# Minibinder variants against a Flavobacterium DUF3108 protein

The target was a DUF3108 domain-containing protein from Flavobacterium.

Target sequence: MAHSSNIFLFRVFREYTEITIGSCNDHFRNQLITKKGKLLLIPLFFFMSLQAQEKNTNYTISRNGNVIGEMQLYQKVENDKMFLKISSQVNTKMVFDVDVKTEESSYYKNGKLISSYVKRHVNGREKVSKSTFFTDPHYKIIAEKKEGFFKEPIYYNLMMLYSKEPTNQQRVYSDSFQKFLAIEKLASHSYRIKLPDGNYNDYHFQNGICQKVEIHSSLYTIQIQIA

Starting binder sequence: SPQEARDEAEYQQKLQELKDFLAEREALYDGESAKIQLMIRLAKETIAGLAFLKPQGGDINDLRDYVSRFFALMMEIDNA

All structures and binding effects described here were predicted by computation, and none was measured.

## Round 1: G58->S

The binder's G58 sat in a loop and had no lasting contact with the target. Think of G58->S as a predicted downgrade to binding relative to the starting design, which remained the current lead. The variant could not be placed reliably on the target. The loop may need a backbone shape that glycine adopts more easily than serine.

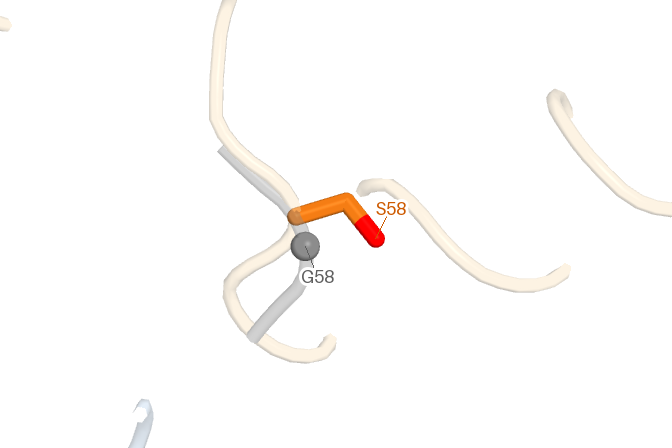
G58->S overlaid on the earlier pose, with the old residue gray and the new one orange; target residues, blue elsewhere, were too distant to draw. Throughout, dashed lines are the polar contacts of just the one model drawn; some don't hold up in repeat predictions, and the text doesn't count them.

## Round 2: A80->Q

A80, the binder's last residue, made no stable target contact. Against the current lead, the A80->Q variant tied on predicted affinity and was not kept. Glutamine found no regular partner either, which probably explains the indifference.

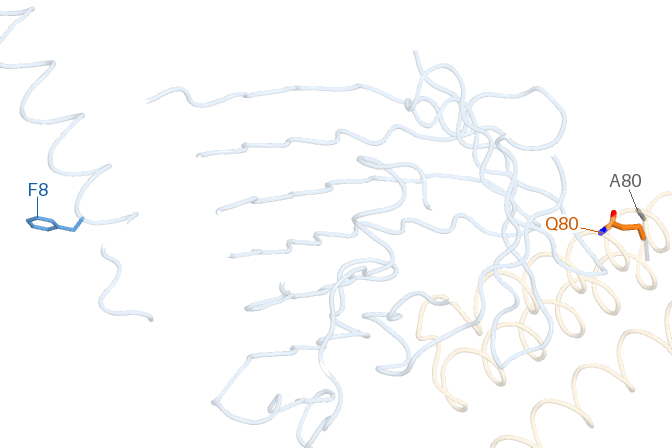
A80->Q, shown with target F8.

## Round 3: L38->W + Q56->F

In binder helix 2, L38 had no consistent target contact, while Q56 rested against target V100. L38->W + Q56->F was likely a major setback for binding. No dependable bound arrangement emerged. The aromatic rings may have been hard to accommodate, but neither could be blamed individually.

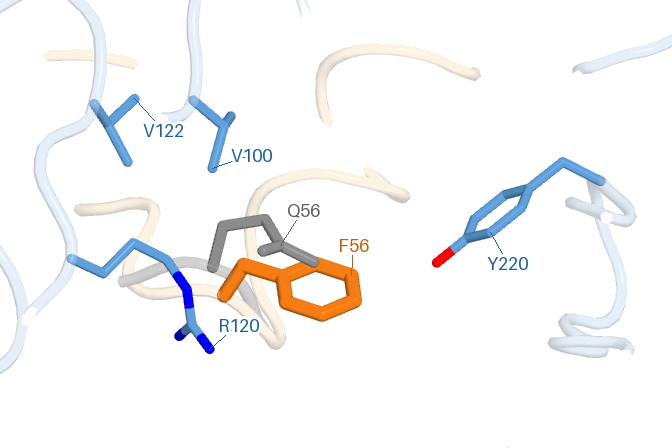
Q56->F overlaid on the earlier pose, with target V100, R120, V122 and Y220.

## Round 4: Q56->H

This replacement changed only binder Q56, the neighbor of target V100. With Q56->H in place, modelled binding was weaker than for the current lead. The binder's placement was too uncertain to assign contacts. A rigid ring may fit here less well than glutamine's flexible side chain.

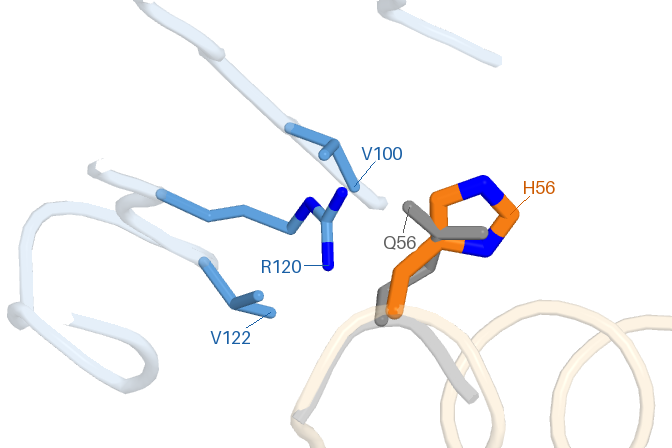
Q56->H beside target V100, R120 and V122.

## Round 5: F52->E + Q56->W

F52, in binder helix 2, nestled among target M94, V98, V100, Y220 and I222, and binder Q56 also touched V100. Due to F52->E + Q56->W, the predicted interaction was severely undermined. The variant had no reliable binding position. Putting a carboxylate into a hydrophobic patch would plausibly be costly, although the tryptophan may also have contributed.

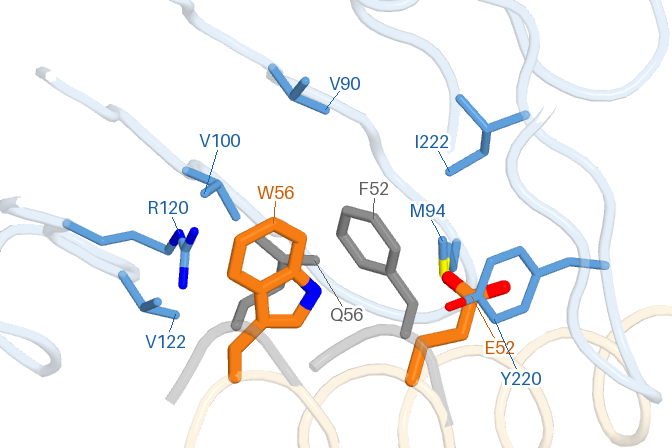
F52->E + Q56->W overlaid on the earlier pose, with target residues including M94, V100, R120, Y220 and I222.

## Round 6: T46->A

T46, in binder helix 2, only grazed target V95. In the presence of T46->A, computed binding appeared greatly enhanced, and the variant became the current lead. Alanine still only brushed V95, but L15 in binder helix 1 now met target L219. The local contacts did not explain the gain; alanine's smaller size and stronger helix preference may have helped the binder settle.

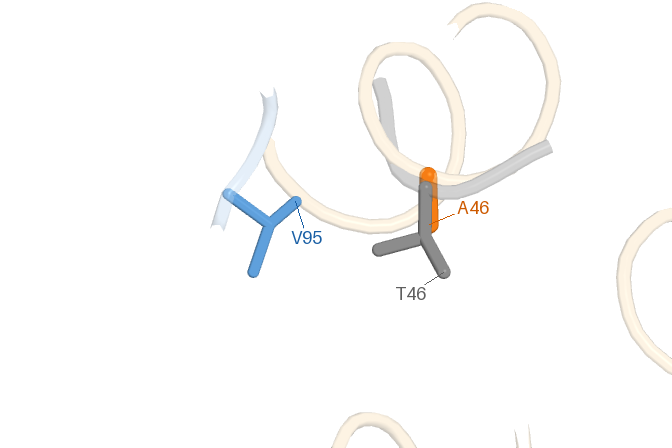
T46->A next to target V95.

## Round 7: A46->M + A48->S

Binder A46 lightly touched target V95, while A48 in the same helix skimmed target R63, M94, L219 and Y220. Think of A46->M + A48->S as a large predicted downgrade from the current lead.

Methionine pressed against V95, serine kept only faint contact with L219 and Y220, and the binder shifted. New contacts formed, including a salt bridge from binder D62 to target R125. However, binder E45 lost its salt bridge to target R63, and binder F52 lost target M94 and V98. Either larger side chain may have displaced the helix.

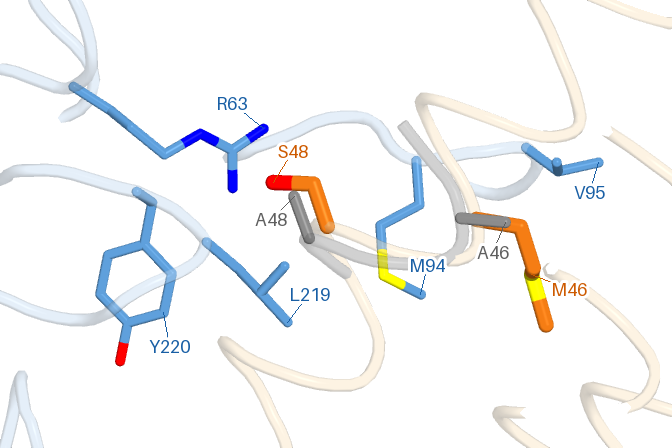
A46->M + A48->S with target R63, M94, V95, L219 and Y220.

## Round 8: E45->W

E45, in binder helix 2, formed a salt bridge with target R63. Against the current lead, the E45->W variant lost heavily on predicted affinity. Tryptophan made only glancing contact with target K93, M94 and V95, so a charge pair was apparently traded for very little packing.

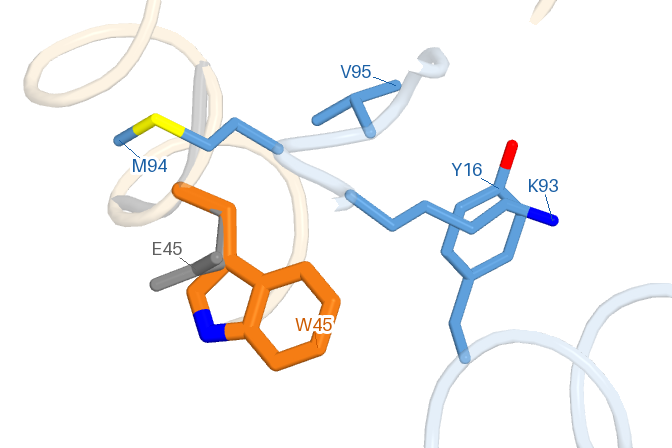
E45->W with target Y16, K93, M94 and V95, the earlier binder overlaid on the new pose.

## Round 9: A51->K

A51, in binder helix 2, lay against target L219 and Y220. A51->K was likely a setback for binding. Lysine hydrogen-bonded to target S218 and kept L219, but no longer packed against Y220. Binder E45 gained target M94 and V95, while binder L15 lost L219. This hydrophobic spot seemed to suit a compact methyl group better than a long, charged chain.

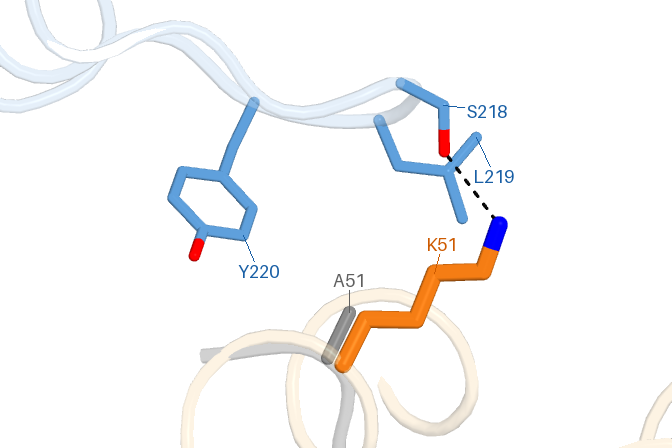
A51->K with target S218, L219 and Y220.

## Round 10: A48->W

Binder A48 sat just within reach of target R63, M94, L219 and Y220. With A48->W in place, predicted binding was much weaker than for the current lead.

Tryptophan packed against target R63, T92 and Y220. Binder F52 exchanged target M94 for V90 and T92, and binder Y66 lost its hydrogen bond to the M94 backbone. The ring probably acted as a wedge, making its own contacts at the expense of established ones.

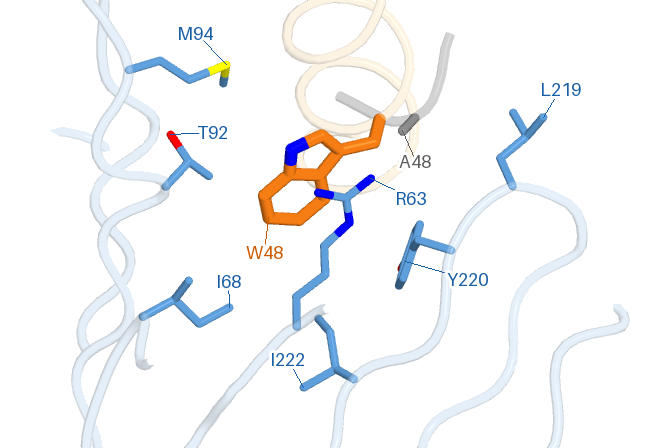
A48->W among target R63, I68, T92, M94, L219, Y220 and I222.

## Round 11: Q56->D

In the current lead, Q56 touched target V100 and made a backbone hydrogen bond to target R120. Due to Q56->D, the modelled interaction was badly undermined. No trustworthy complex was obtained. Despite the nearby arginine, aspartate may have been too short and charged to cover V100, and it is also a poorer helix former.

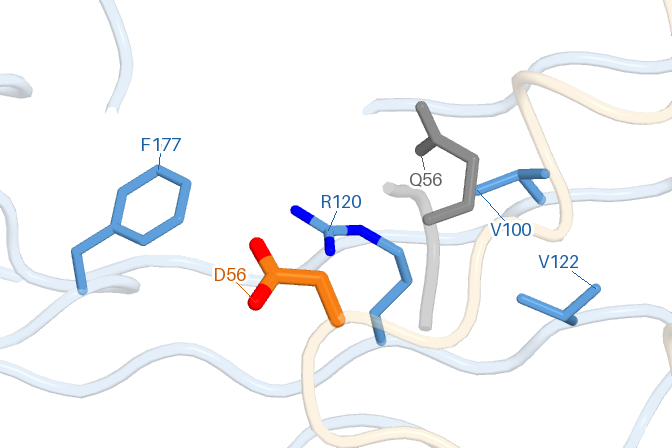
Q56->D overlaid on the earlier pose, with target V100, R120, V122 and F177.

## Round 12: R25->L + P55->D

R25, in binder helix 1, had no persistent target contact, while P55 in helix 2 grazed target R120, D197 and Y220. In the presence of R25->L + P55->D, predicted binding appeared enhanced, and both replacements joined T46->A in the current lead.

Leucine stayed off the interface. Aspartate hydrogen-bonded to target N199 and Y220 and leaned on Y220, though it lay near the like-charged target D197, and binder L53 lost target V98. The new bonds, and perhaps removing a helical proline, may have outweighed those costs, but neither replacement was tested alone.

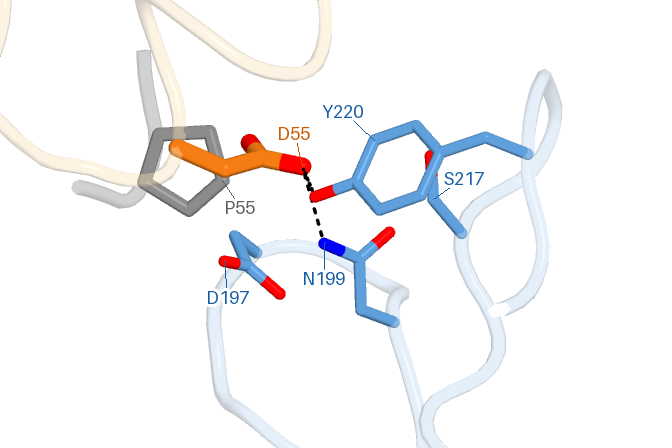
P55->D with target D197, N199, S217 and Y220.

## Round 13: A46->F + G49->V

In binder helix 2, A46 and G49 made marginal contact with target V95 and M94, respectively. Think of A46->F + G49->V as a steep downgrade to computed binding.

Phenylalanine reached target F96 and valine met M94. Although other contacts formed, binder F52 and Y66 both lost their hold on M94, as in round 10. Added bulk at either position may have crowded this target loop.

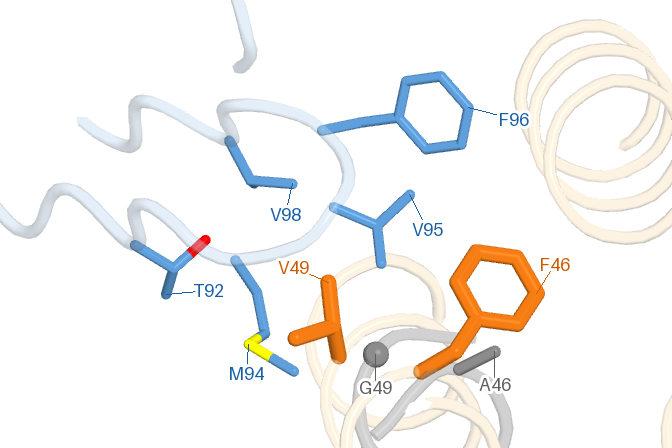
A46->F + G49->V with target T92, M94, V95, F96 and V98.

## Round 14: Y66->V

Y66, in binder helix 3, hydrogen-bonded to the target's M94 backbone and rested on target F96. Against the current lead, the Y66->V variant lost by a wide margin on predicted affinity.

Valine still touched F96 but could not supply the hydrogen bond. Binder R69 and L73 lost F96, and binder F52 lost M94. Gains elsewhere did not compensate, suggesting that tyrosine's reach and hydroxyl organized this region.

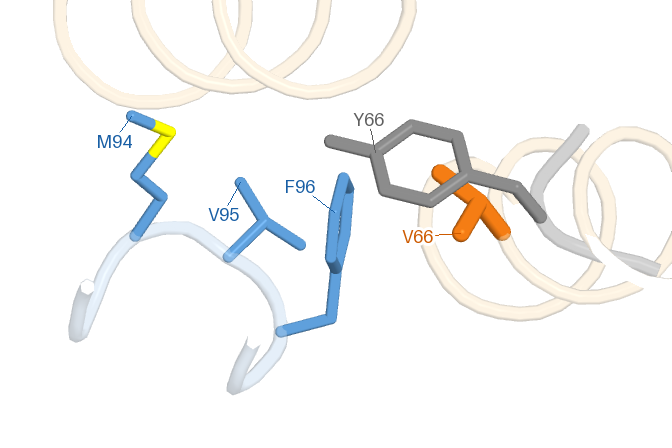
Y66->V with target M94, V95 and F96.

## Round 15: L73->K

L73, in binder helix 3, packed against target F96. L73->K was likely a wash for binding and was not carried forward. Lysine lay against target V95 instead, its hydrocarbon stem perhaps providing comparable packing.

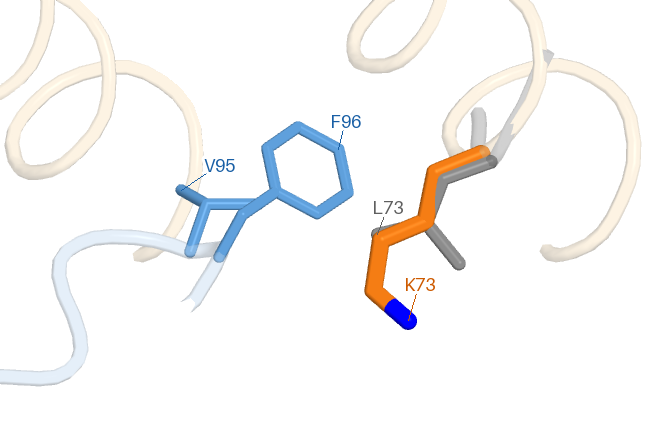
L73->K with target V95 and F96.

## Final design and target preferences

The best design carried R25->L + T46->A + P55->D and was predicted to bind far better than the starting binder, with a confidently modelled interface.

Final binder sequence: SPQEARDEAEYQQKLQELKDFLAELEALYDGESAKIQLMIRLAKEAIAGLAFLKDQGGDINDLRDYVSRFFALMMEIDNA

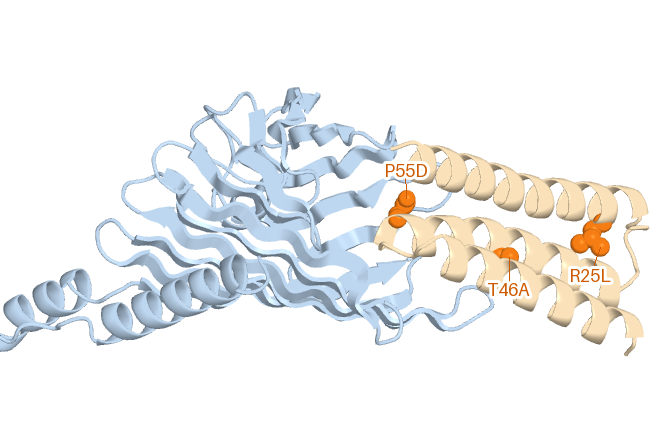
The final complex, with the target pale blue, the binder pale orange and side chains differing from the start as orange spheres.

The predictions favored two aromatic anchors on the binder: F52 in the target's hydrophobic patch of M94, V98, V100, Y220 and I222, and Y66 against target F96 and the M94 backbone. Around them, binder L15, I47 and A51 covered target L219, binder L42 met target V95, and binder R69 and L73 flanked F96, with lysine tolerated at 73.

The favored polar contacts paired binder E45 with target R63, and binder D59 and D62 with target K127. Binder D55, introduced together with L25, added hydrogen bonds to target N199 and Y220. Glutamine at binder position 56 and glycine at 58 outranked every alternative tried.

The predictions also favored small binder residues along helix 2: alanine at 46, 48 and 51, and possibly glycine at 49, which was changed only in a pair. They argued against adding bulk there, since larger side chains repeatedly gained local contacts while established ones were lost.